The target is a DUF3703 domain-containing protein from Betaproteobacteria.

Target sequence: MHDPIDFDPILYAHLMKKYRESAPHDLADQWLLLETLHVVSQTQFIPHLRVHDLMLHQAWRTRDWAEVSGQILRLLLVPLGHLTGRLPLGNSGRSDISPFKPMPPRRDMAEVVAQAHRTIARAAEIPS

Starting nanobody, numbered sequentially along the chain: QVQLVESGGGLVQAGGSLRLSCAASGFTFSLLDMGWYRQAPGKQRELVAAIDDDGDTDYGDSVKGRFTISRGNAKNTVYLQMNSLSVEDTAVYYCARKDPFSDDFYSVKSYDYWGQGTQVTVSS

All structures and binding outcomes here are computed predictions, not laboratory measurements.

Q: Is predicted complex formation favoured or disfavoured by Ser30Tyr, in the binder's CDR1?

A: Disfavoured. Serine hydrogen-bonds to target Asp29, whereas tyrosine lies against target Lys18, Ser22, Asp29 and Leu33. Losing that bond, along with the salt bridge from binder Arg97 to target Glu111, may outweigh the added packing.

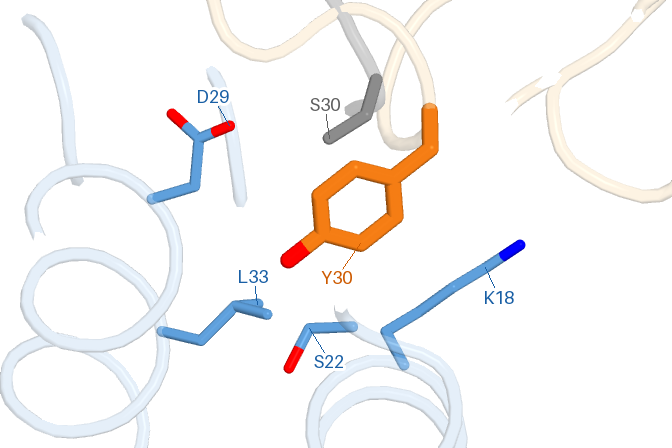
Ser30Tyr, with the old side chain gray, the new one orange, and target Lys18, Ser22, Asp29 and Leu33 blue. These views use one predicted model apiece and draw its polar contacts as dashes; the text counts only contacts that most of the models share.

Q: Does the CDR1 mutant Leu32Phe retain, exceed or fall short of the starting design's predicted binding?

A: It roughly retains it. The side chain trades target Gln115 for Glu111, and binder Thr28 replaces Ser30 in hydrogen-bonding to target Asp29. Gains and losses seem to cancel, and the swap is not kept.

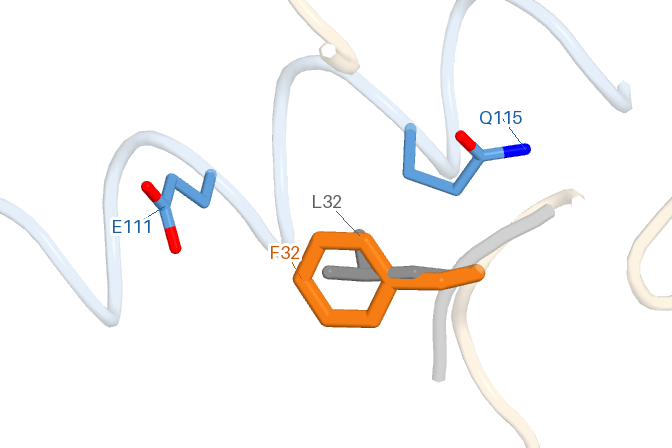
Leu32Phe with target Glu111 and Gln115.

Q: What happens to modelled binding with Leu31Tyr, in CDR1?

A: It gets weaker. Leucine makes a hydrophobic contact with target Leu33. The larger, more polar tyrosine may fit poorly, but the mutant cannot be placed reliably.

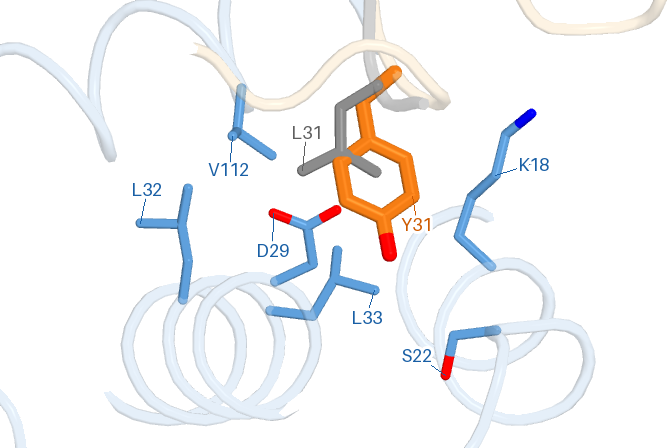
Leu31Tyr with target Lys18, Asp29, Leu33 and Val112.

Q: If we make Asp54Glu in CDR2, do we lose predicted affinity?

A: No, we gain it. Aspartate pairs with target Lys18; glutamate also forms a salt bridge with Lys17 and touches Thr119. Its longer reach apparently outweighs the like charge of nearby target Glu21. This becomes the best design so far.

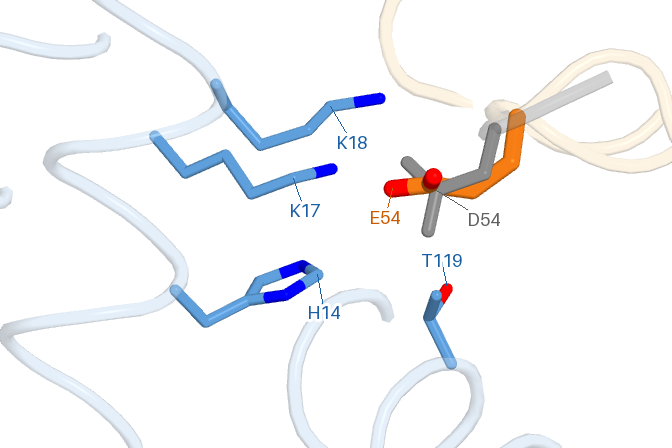
Asp54Glu with target Lys17, Lys18 and Thr119.

Q: True or false: relative to the best design so far, Asp53Glu in CDR2 is predicted to favour binding.

A: False; it is predicted to disfavour it. Glutamate keeps contact with target Lys18, Gln115 and Thr119 and adds a salt bridge to Arg122, but a backbone hydrogen bond with Lys18 goes. Binder Arg97 also comes near target Arg107, a like charge. Either cost could explain the result.

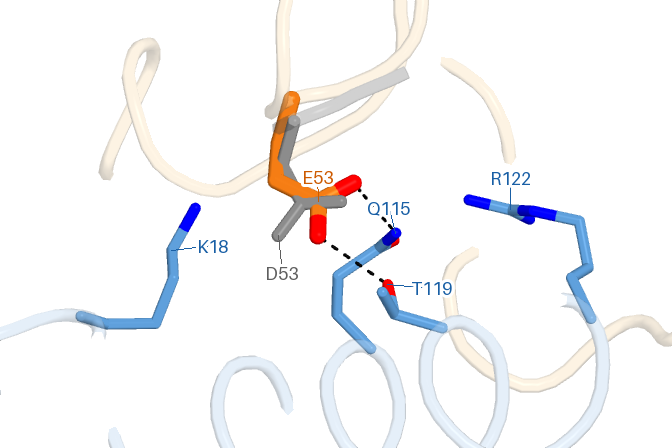
Asp53Glu with target Lys18, Gln115, Thr119 and Arg122.

Q: Is modelled complex formation favoured or disfavoured by Leu32Phe in CDR1 together with Asp99Asn in CDR3?

A: Favoured, and both swaps are carried forward. Phenylalanine spans target Glu111 and Gln115, where leucine meets only Gln115. Binder position 99 sheds a negative charge but has no lasting target contact before or after. Neither swap is tested alone alongside Glu54, so neither can take the credit.

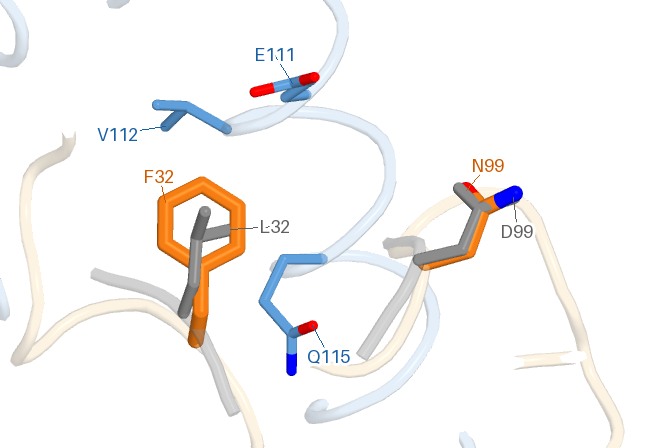
Leu32Phe and Asp99Asn with target Glu111, Val112 and Gln115.

Q: Does the CDR1 mutant Asp33Ala retain, exceed or fall short of the computed binding of the best design so far?

A: It falls far short. Aspartate hydrogen-bonds to target Gln115 and pairs with Arg122. Alanine can do neither, a likely cause, although how the mutant sits is uncertain.

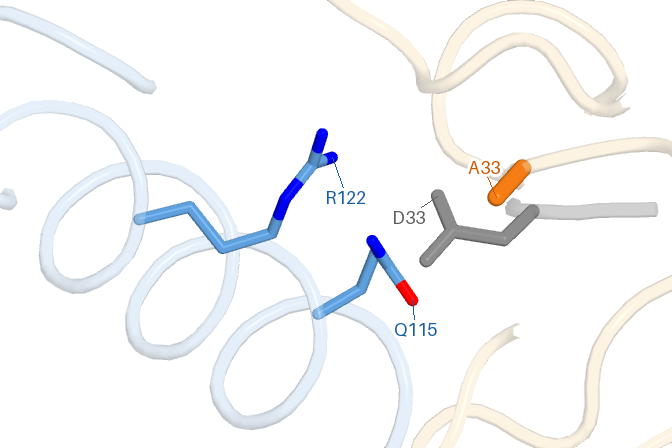
Asp33Ala with target Gln115 and Arg122.

Q: What happens to predicted binding if we go with Pro100Leu, in CDR3?

A: It gets much weaker. Proline rests against target Glu111, Ala114 and Gln115, and its rigid ring may shape the loop to suit that helix. Leucine's contacts cannot be assigned with confidence.

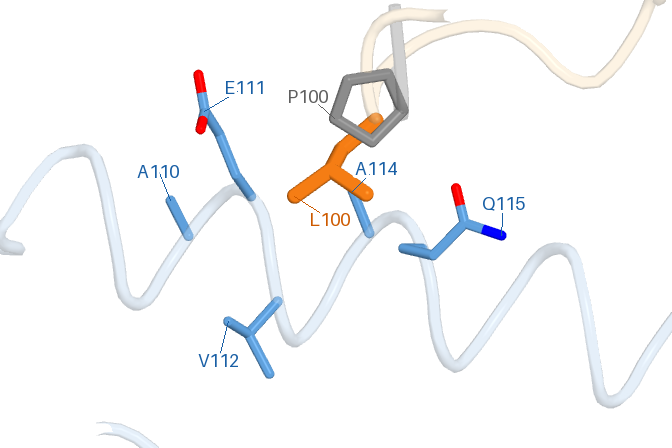
Pro100Leu, laid onto the earlier design's pose, with target Glu111, Ala114 and Gln115.

Q: If we make the CDR2 reversion Glu54Asp, do we lose modelled affinity?

A: Yes, it falls sharply. Aspartate still reaches target Lys17, Lys18 and Thr119, so its own contacts do not explain the drop. The cause may be indirect: binder Phe32 leaves target Gln115, and binder Asp53 loses the salt bridge it has to target Arg122 in the best design so far.

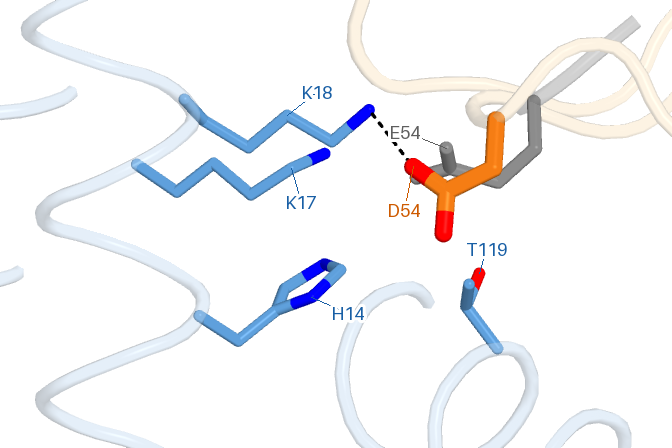
Glu54Asp with target Lys17, Lys18 and Thr119.

Q: True or false: with Phe32, Glu54 and Asn99 now in the binder, Leu31Tyr is expected to favour binding.

A: False; it is expected to disfavour it strongly. Leucine here nestles among target Lys18, Leu33 and Val112. Tyrosine gains a hydrogen bond to the backbone of target Asp29 but loses Lys18. Its bulk may shift the binder, since Glu54 and Phe101 part from target Lys17 and Arg107, respectively.

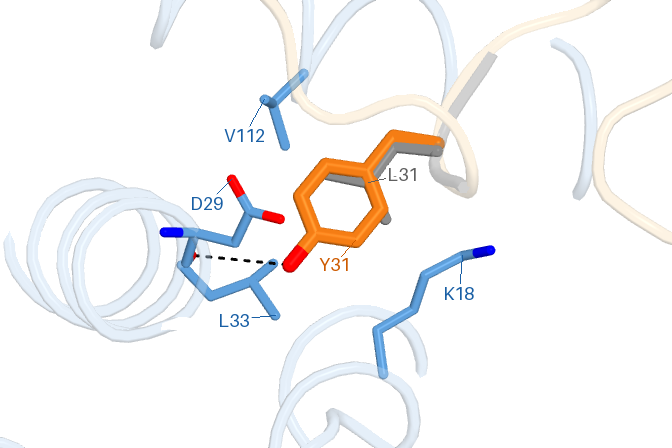
Leu31Tyr with target Lys18, Asp29, Leu33 and Val112.

Q: Is predicted complex formation favoured or disfavoured by combining Leu31Tyr and Glu54Asp?

A: Strongly disfavoured, as with each swap alone. The pair alters both the CDR1 packing around target Leu33 and the CDR2 acid facing target Lys17 and Lys18. No dependable arrangement emerges to show which contacts survive.

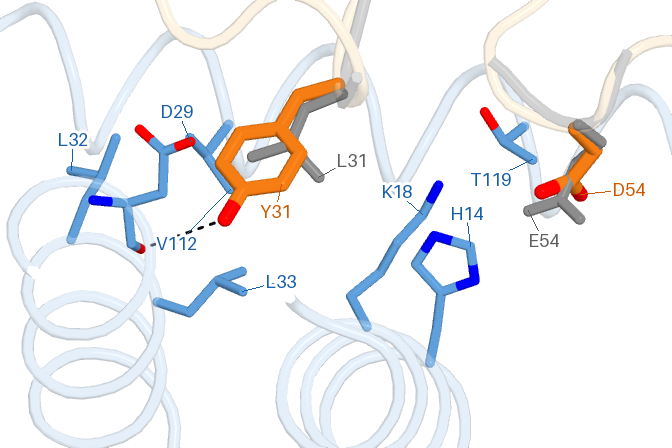
Leu31Tyr and Glu54Asp with target Lys18, Leu33, Val112 and Thr119.

Q: Does a mutant with Asp33Leu and Glu54Asp retain, exceed or fall short of the predicted binding of the best design so far?

A: It falls short. Leucine only grazes target Gln115 and Arg122, with which aspartate makes polar bonds. Binder Asp54 still pairs with target Lys17 and Lys18 but leaves Thr119. The drop is smaller than for Glu54Asp alone, so leucine cannot simply be blamed; a new backbone hydrogen bond from binder Pro100 to target Arg118 may compensate in part.

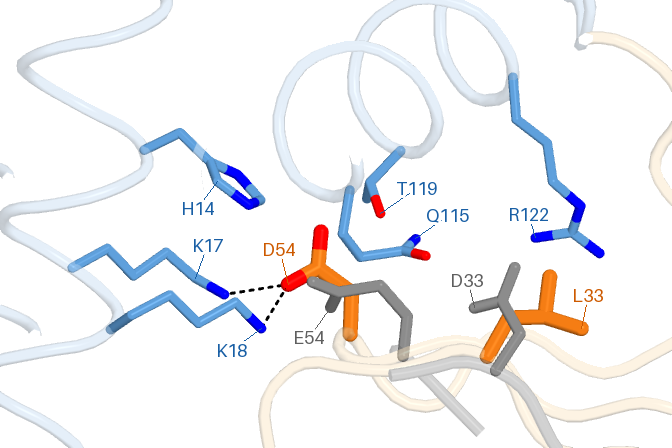
Asp33Leu and Glu54Asp with target Lys17, Lys18, Gln115 and Arg122.

Q: What happens to computed binding with Asp53Asn, in CDR2?

A: It weakens greatly. Aspartate forms salt bridges with target Lys18 and Arg122 and hydrogen-bonds to Thr119. Asparagine is similar in size but neutral, which suggests that charge matters, though this mutant's placement is unresolved.

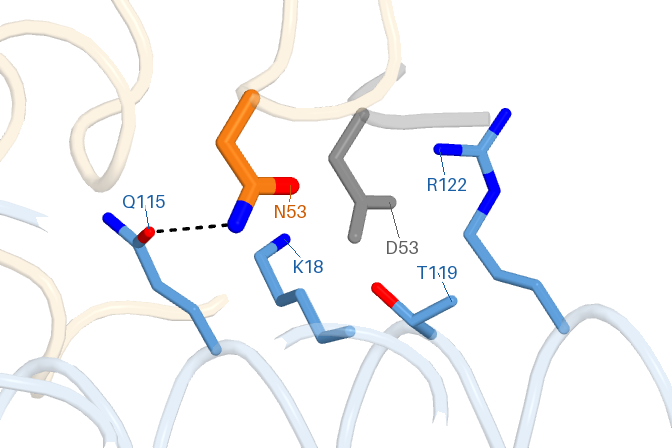
Asp53Asn with target Lys18, Thr119 and Arg122.

Q: If we make Ser30Tyr on the best design so far, do we lose predicted affinity?

A: No, we gain it, and the swap is kept. Serine now has no stable partner, as binder Thr28 has taken over its bond to target Asp29. Tyrosine lies against target Lys18 and Ser22 and hydrogen-bonds to the Lys18 backbone. It probably helps because, unlike in the starting design, no serine bond is sacrificed.

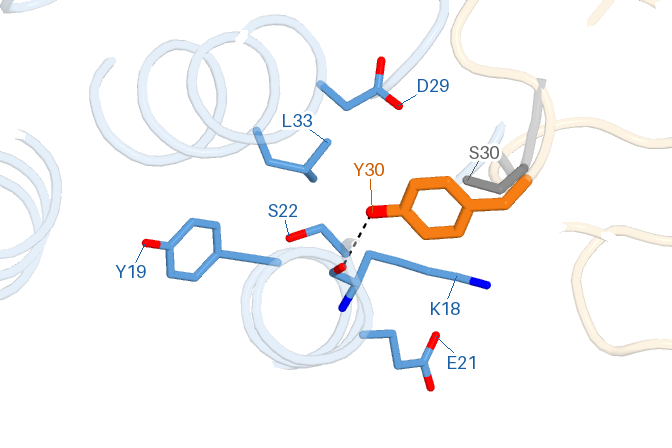
Ser30Tyr with target Lys18, Ser22 and Asp29.

Q: True or false: added to this Tyr30 design, Asp33Tyr in CDR1 is predicted to favour binding.

A: False; predicted binding weakens. Tyrosine packs along target Gln115, Arg118 and Arg122 and hydrogen-bonds to Thr119 and the neighbouring backbone. That apparently cannot replace aspartate's salt bridge to Arg122 and hydrogen bond to Gln115.

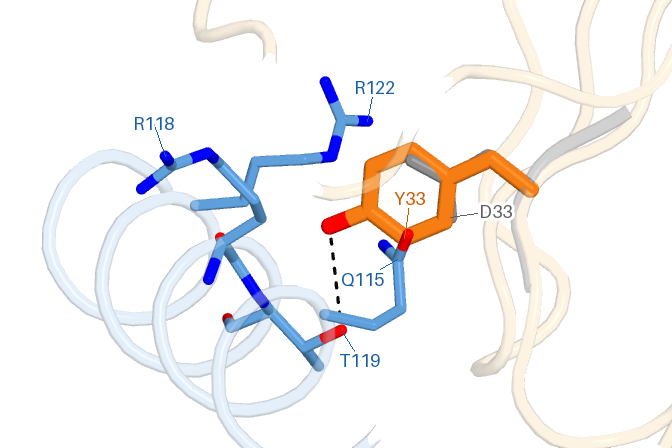
Asp33Tyr with target Gln115, Arg118, Thr119 and Arg122.

Q: Is modelled complex formation favoured or disfavoured by Glu54Trp in CDR2 plus Phe101Val in CDR3?

A: Heavily disfavoured. Tryptophan removes the charge facing target Lys17 and Lys18, while valine removes the ring covering target Arg107, Ala110, Glu111 and Ala114. Either or both could be responsible, and the new contacts are too uncertain to interpret.

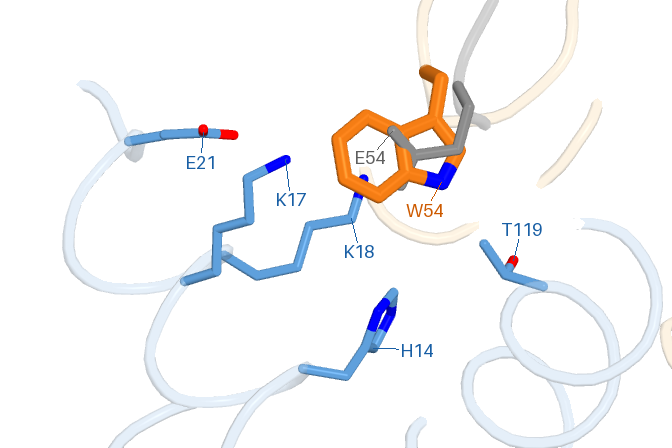
Glu54Trp with target Lys17, Lys18, Glu21 and Thr119.

Q: Does the CDR3 mutant Arg97His retain, exceed or fall short of the expected binding of the best design so far?

A: It falls far short. Arginine forms a salt bridge with target Glu111. Histidine, shorter and mostly uncharged, finds no consistent partner, so the lost pairing is the likely cause.

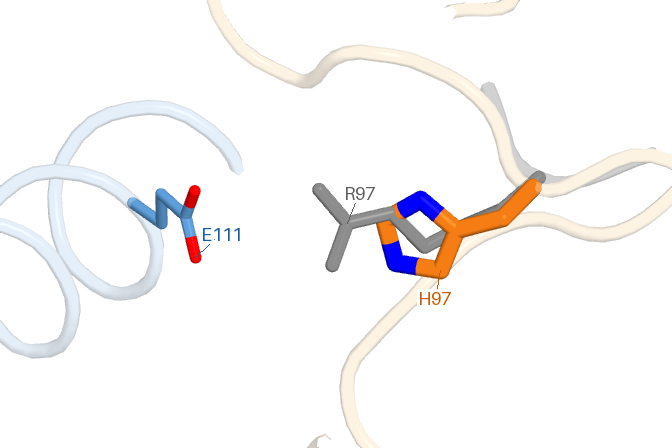
Arg97His with target Glu111.

The best design overall carries Ser30Tyr, Leu32Phe, Asp54Glu and Asp99Asn. It is predicted to bind far better than the starting design, and its interface is modelled with confidence.

Final sequence: QVQLVESGGGLVQAGGSLRLSCAASGFTFYLFDMGWYRQAPGKQRELVAAIDDEGDTDYGDSVKGRFTISRGNAKNTVYLQMNSLSVEDTAVYYCARKNPFSDDFYSVKSYDYWGQGTQVTVSS

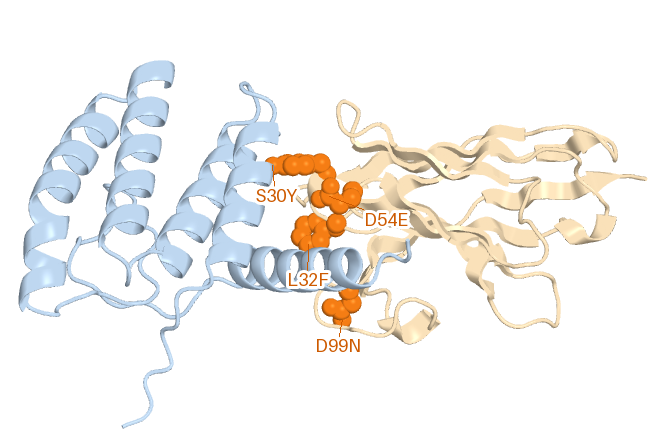
The whole final complex, with the target pale blue, the binder pale orange and the side chains that differ from the start as orange spheres.

Against this target, the predictions favour acidic binder residues facing the positive patch of Lys17, Lys18 and Arg122: aspartate at 33 and 53, and the longer glutamate at 54. Binder Asp52, never varied, also pairs with target Arg122. Opposite target Glu111, they favour the long, positive arginine at 97.

For packing, they favour leucine at binder position 31 and proline at 100. Binder Phe32 and Phe101 lie along the target helix, though neither is shown to help on its own, and tyrosine at 30 is favoured only in the later design, where serine is idle. They argue against tyrosine at 31, alanine or tyrosine at 33, lengthening or neutralising 53, shortening 54, histidine at 97 and leucine at 100.